How does a small protein grip a surface that is partly greasy and partly charged? This site on sulfur reduction protein DsrE, from Paenibacillus, mixes leucines and a phenylalanine with a histidine, a lysine and acidic residues. A binder has to cover the hydrocarbon without stranding polar groups that would otherwise sit in water.

The target sequence is: MKKIAIIVHASEAELGRALHSLLYAKELHEAGHEVKVFFDGAGTVWVKKFEDPASDFNPLYKAVKNLGLIAGVCEYCAHAFGVKDEVRASGLTTIGERDGHLSVAQFIADDYQIMTL

The starting binder, a 74-residue miniprotein, is: GLPELERKVERHKREARAATTLGEKRRMRRLAKELLAEGYRIGDRSYKAYIIILYLRSMISALEDQIRRLEAAA

The binder meets the site mainly through its third helix, with help from its first. Every structure and outcome here comes from a prediction model, with nothing measured in a lab. Each design is built on the running best and compared with it.

## Two charges on helix 3

What does D65->G/R68->H do to the starting design? It ranks lower. Binder D65 rests against target K26 and A63, while glycine only grazes K26. Binder R68 forms a salt bridge with target E30, and histidine finds no lasting partner. Either loss could matter, as could glycine's tendency to loosen helices.

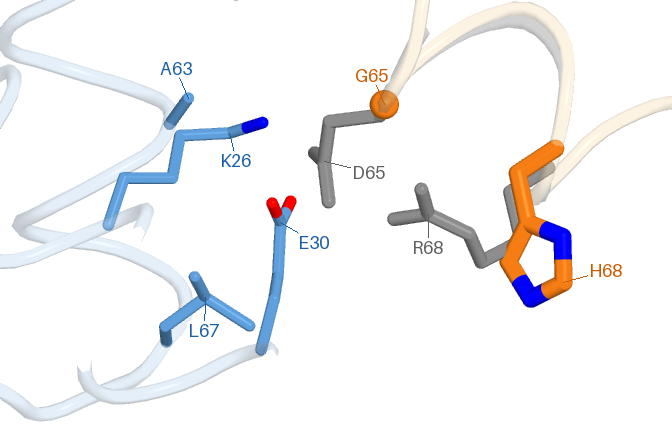
D65->G/R68->H near target K26, E30, A63 and L67, with old side chains in gray, new ones in orange and target residues in blue. Only one of the repeated predictions is pictured each time, with dashes for its possible hydrogen bonds; the text follows the consensus of the predictions, so the two can differ.

## Moving a hydroxyl

How does Y47->F/A62->S, both on helix 3, fare? It is far less likely to bind, by the model, which cannot place it with confidence. Binder Y47 only brushes target L15, while A62 sits against target P59. A hydroxyl may be unwelcome beside that nonpolar ring, though the two replacements cannot be separated.

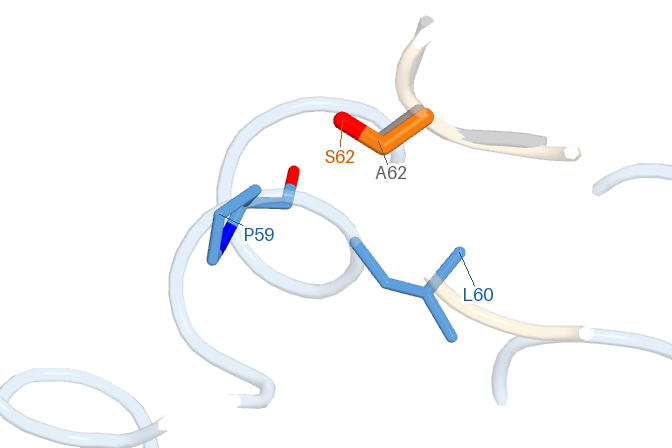
A62->S beside target P59 and L60.

## Phenylalanine and leucine

What about R17->F/M59->L? The pair is predicted to impair binding. On helix 1, binder R17 hydrogen-bonds to the backbone of target A54 and pairs with D56, neither of which phenylalanine can do. On helix 3, binder M59 lies against target P59, a contact the shorter, branched leucine does not keep.

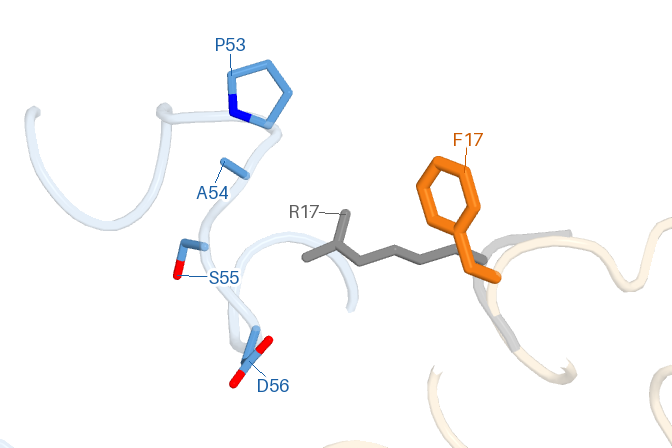
R17->F by the target loop of P53, A54, S55 and D56.

## Positions 2 and 61

Does L2->F/S61->E change the picture? It is predicted to stabilize the complex and becomes the running best. Binder position 2, on helix 1, has no steady hold on the target with either residue. On helix 3, S61 hydrogen-bonds to target K26, whereas glutamate lies along that lysine and forms a salt bridge, despite the like charge of target E30 nearby.

Binder R69 also gains contact with target N66, including a backbone hydrogen bond. The new charge pair is a plausible contributor, but neither replacement is tested alone.

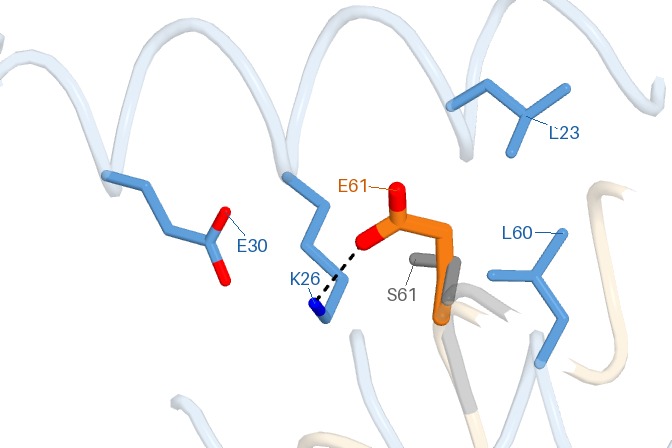
S61->E among target L23, K26, E30 and L60.

## A lysine and a ring

What follows from R17->K/E61->F? This design ranks lower. Binder R17 hydrogen-bonds to the backbone of target P53 and A54, which lysine hardly reaches. Phenylalanine at 61 gives up the salt bridge and nestles against target K26, L60, A63 and V64. The extra packing may not repay the lost polar bonds.

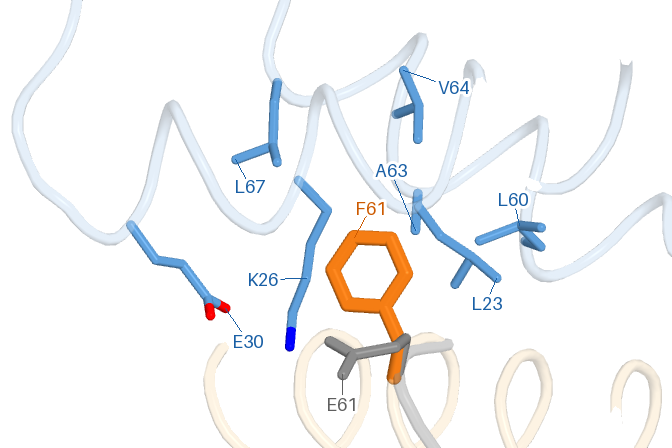
E61->F among target L23, K26, E30, L60, A63, V64 and L67.

## Neighbors on helix 3

How do the chemically similar replacements R57->K/S58->T compare? They are predicted to destabilize the complex greatly. Binder R57 hydrogen-bonds to target H20, and lysine, lacking arginine's broad guanidinium group, makes no stable contact. Threonine at 58 keeps serine's contacts with target F57 and L60 and adds L23. The lost bond may be responsible, or the extra methyl may crowd the site.

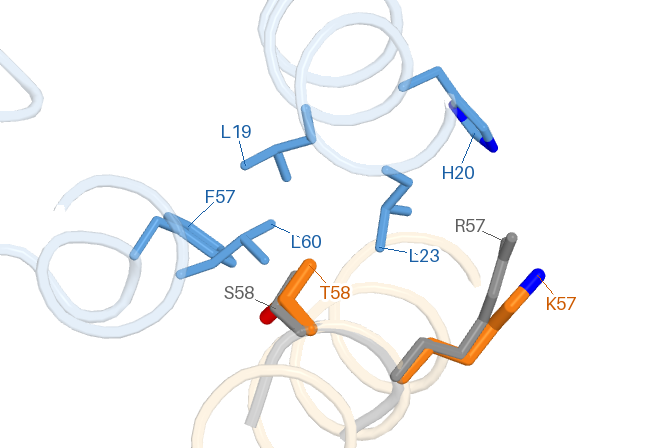
R57->K/S58->T facing target L19, H20, L23, F57 and L60.

## An amide and a branch

What is the effect of L54->Q/A62->V on helix 3? The design ranks far lower and has no reliable pose. Binder L54 lies against target L19 and H20, so glutamine would bring a polar amide to a partly greasy patch. Valine would need more room than A62 beside target P59.

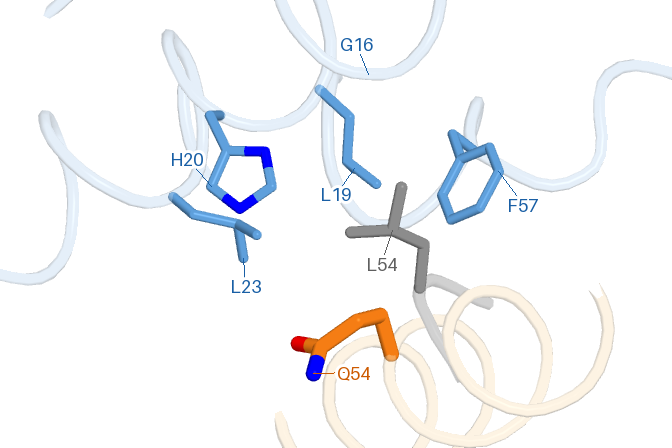
L54->Q near target G16, L19, H20, L23 and F57.

## Threonine and tyrosine

Where does R57->T/A62->Y lead? It is predicted to impair binding severely, leaving the binder's placement uncertain. Threonine is probably too short to reproduce the hydrogen bond from binder R57 to target H20. Tyrosine puts a large ring where only a methyl meets target P59.

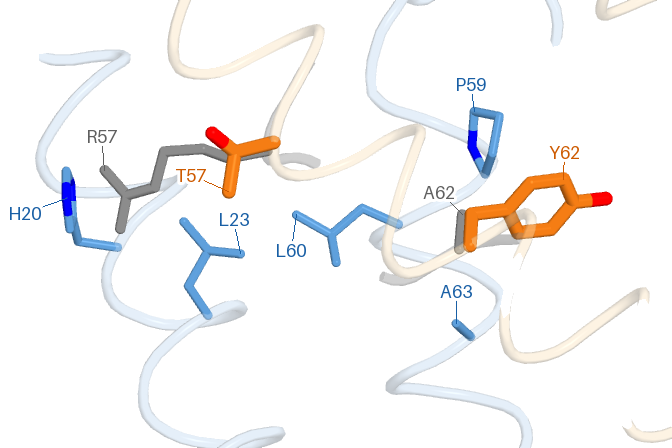
R57->T/A62->Y near target H20, L23, P59, L60 and A63.

## Glutamine and histidine

And R57->Q/A62->H at the same positions? By the model, this design is also much less likely to bind, with no dependable pose. Glutamine can hydrogen-bond but has less reach than arginine toward target H20. Histidine brings both bulk and polarity to target P59, so either replacement could be at fault.

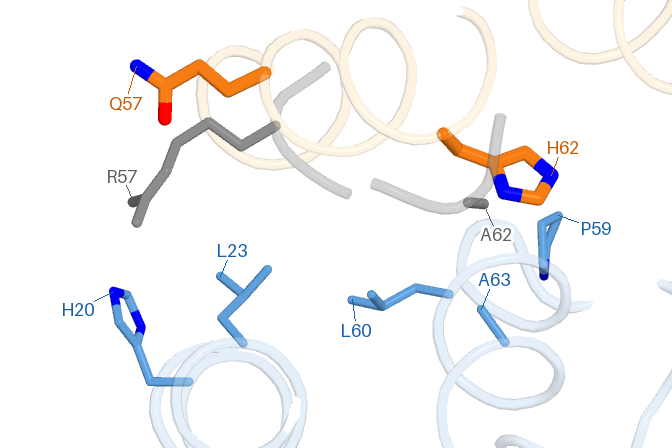
R57->Q/A62->H near target H20, L23, P59, L60 and A63.

## Two amides

What happens with S58->Q/Q66->N, both on helix 3? The pair ranks far lower, and the model settles on no convincing arrangement. Binder S58 tucks against target F57 and L60, where a longer polar chain may not fit. Binder Q66 only skims target P59, although asparagine could weaken the helix.

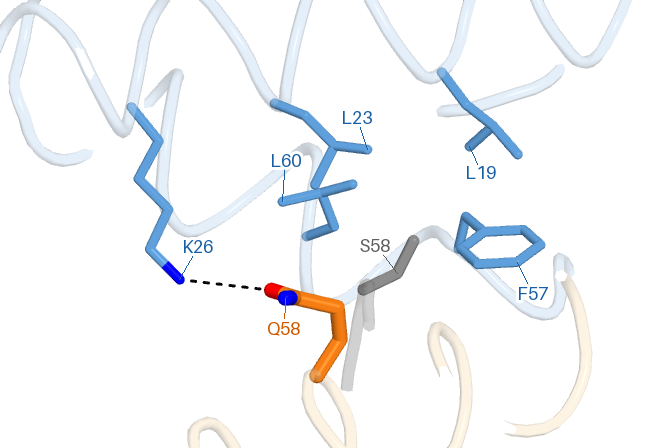
S58->Q among target L19, L23, K26, F57 and L60.

## Positions 51 and 65

How does I51->V/D65->Y, at widely spaced points on helix 3, turn out? It is predicted to improve binding and becomes the running best. Binder I51 only grazes target L15 and F57, whereas the smaller valine settles against L15. D65 touches target A63, and tyrosine extends that contact to N66 and L67.

Elsewhere, binder L54 trades target H20 for L15 and R57 leans onto H20, while Y55 loses target F57 and R69 loses its hydrogen bond. Broader nonpolar coverage may explain the gain, with the credit belonging to the pair.

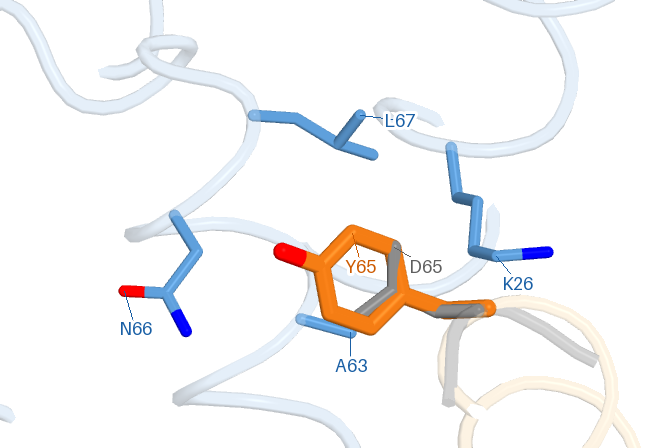
D65->Y near target K26, A63, N66 and L67.

## Lysine and alanine

What do Y50->K/R69->A do to helix 3? They are predicted to destabilize the complex sharply, and no trustworthy pose emerges. Binder Y50 lies over target G16, whose lack of a side chain lets a flat ring approach closely. A flexible, charged lysine is probably a poor substitute. R69 by now hardly touches target N66, though its loss may contribute.

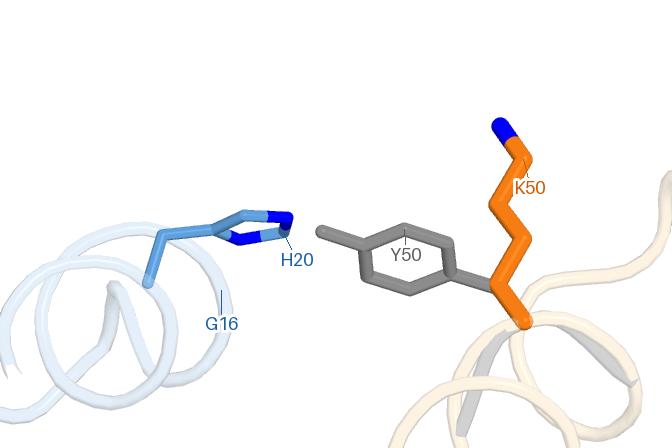
Y50->K, laid onto the earlier design's pose, near target G16 and H20.

## Positions 13 and 58

What comes of K13->N/S58->F? Binding becomes far less likely, by the model, which cannot position the binder reliably. Asparagine on helix 1 removes the charge that binder K13 pairs with target D56. Binder S58 already touches target L19, F57 and L60, so phenylalanine may be too big despite the greasy surroundings.

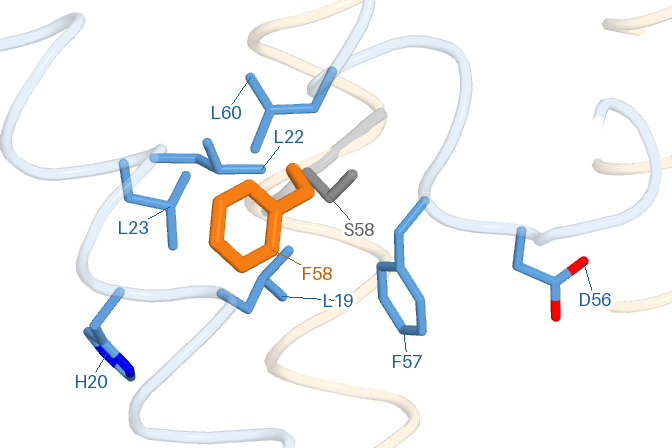
S58->F, laid onto the earlier design's pose, among target L19, H20, L22, L23, D56, F57 and L60.

## A loop and helix 3

Does D44->E/E61->A shift the ranking? It stays about the same, and the running best is retained. Binder position 44, in a loop, has no steady target contact either way. Alanine at 61 still touches target K26 and keeps its backbone hydrogen bond to it. It loses the salt bridge but also the like charge near target E30, which may balance out.

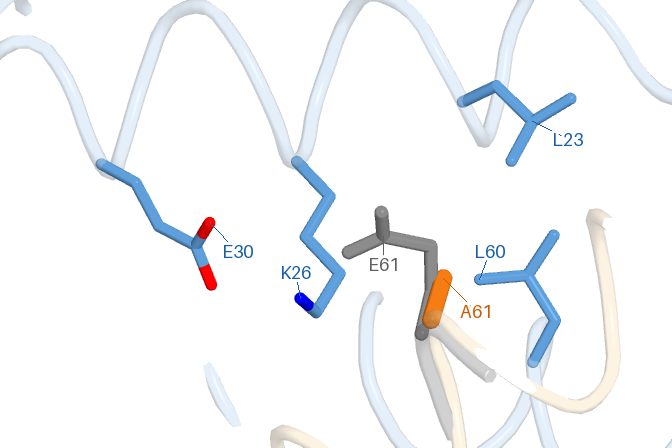
E61->A near target L23, K26, E30 and L60.

## Two shorter side chains

What about E64->D/Q66->V on helix 3? Predicted binding is essentially unchanged, so neither is carried forward. Binder E64 pairs with target K26 while sitting close to E30, and the shorter aspartate scarcely reaches K26. Again, attraction and repulsion may be lost together. Valine at 66 gives up only a glancing touch on target P59.

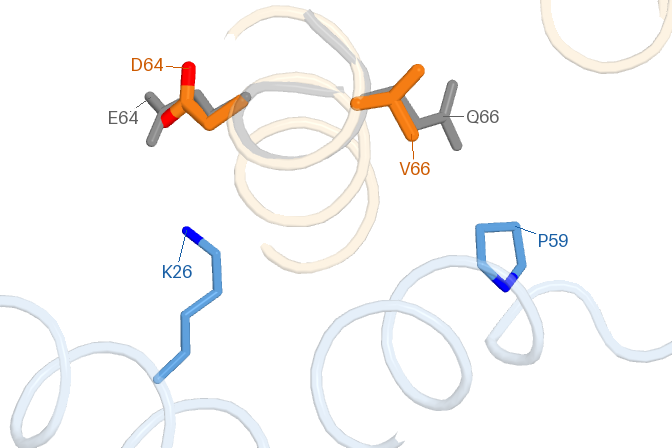
E64->D/Q66->V near target K26 and P59.

## Glutamate and leucine

How does K13->E/A62->L fare? It ranks far lower, without a credible pose. Glutamate turns the salt bridge between binder K13 and target D56 into a likely repulsion. Leucine would have to squeeze in where binder A62 meets target P59 and L60.

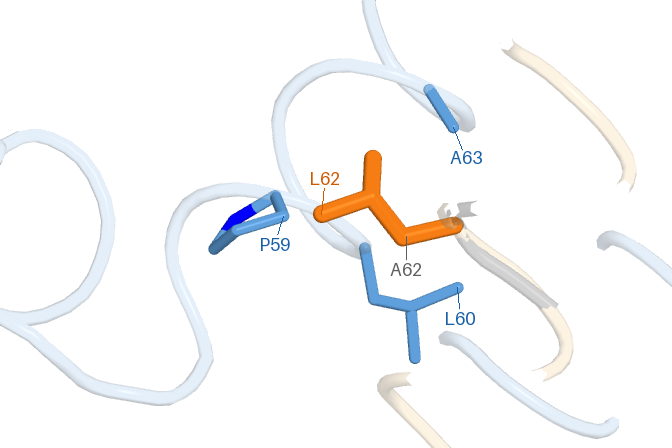
A62->L, laid onto the earlier design's pose, beside target P59, L60 and A63.

The best design overall carries L2->F/I51->V/S61->E/D65->Y. It ranks far higher than the start and has a confidently predicted interface.

Its sequence is: GFPELERKVERHKREARAATTLGEKRRMRRLAKELLAEGYRIGDRSYKAYVIILYLRSMIEALEYQIRRLEAAA

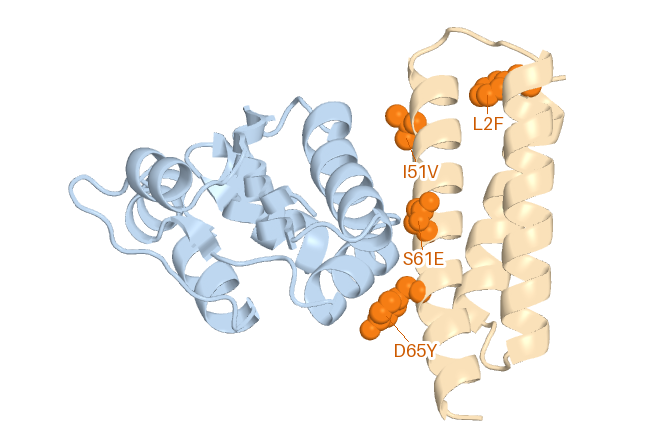
The final complex, with the target in pale blue, the binder in pale orange and side chains that differ from the start as orange spheres.

For this target, the predictions favor a helix with small side chains at its center and broader nonpolar ones toward either end, though paired replacements leave each position's role an inference. Binder S58 fits against target L19, F57 and L60, and A62 against P59 and L60. Every design that changes either ranks far lower, even with serine at 62, so avoid added bulk at both and added polarity at 62.

Around that center, the favored binder places Y50 over target G16, V51 and L54 on the leucine patch at L15, M59 on P59, and Y65 across A63, N66 and L67. Avoid lysine at 50, glutamine at 54 and glycine at 65.

Among the polar positions, the predictions favor binder R57 for target H20, K13 for D56, R68 for E30, and keeping R17 by the target's loop. Even lysine appears a poor stand-in at 17 or 57, and an acid at 13 is best avoided. The binder's salt bridges from 61 and 64 to target K26 look individually dispensable in the final design, perhaps because E30 lies so close.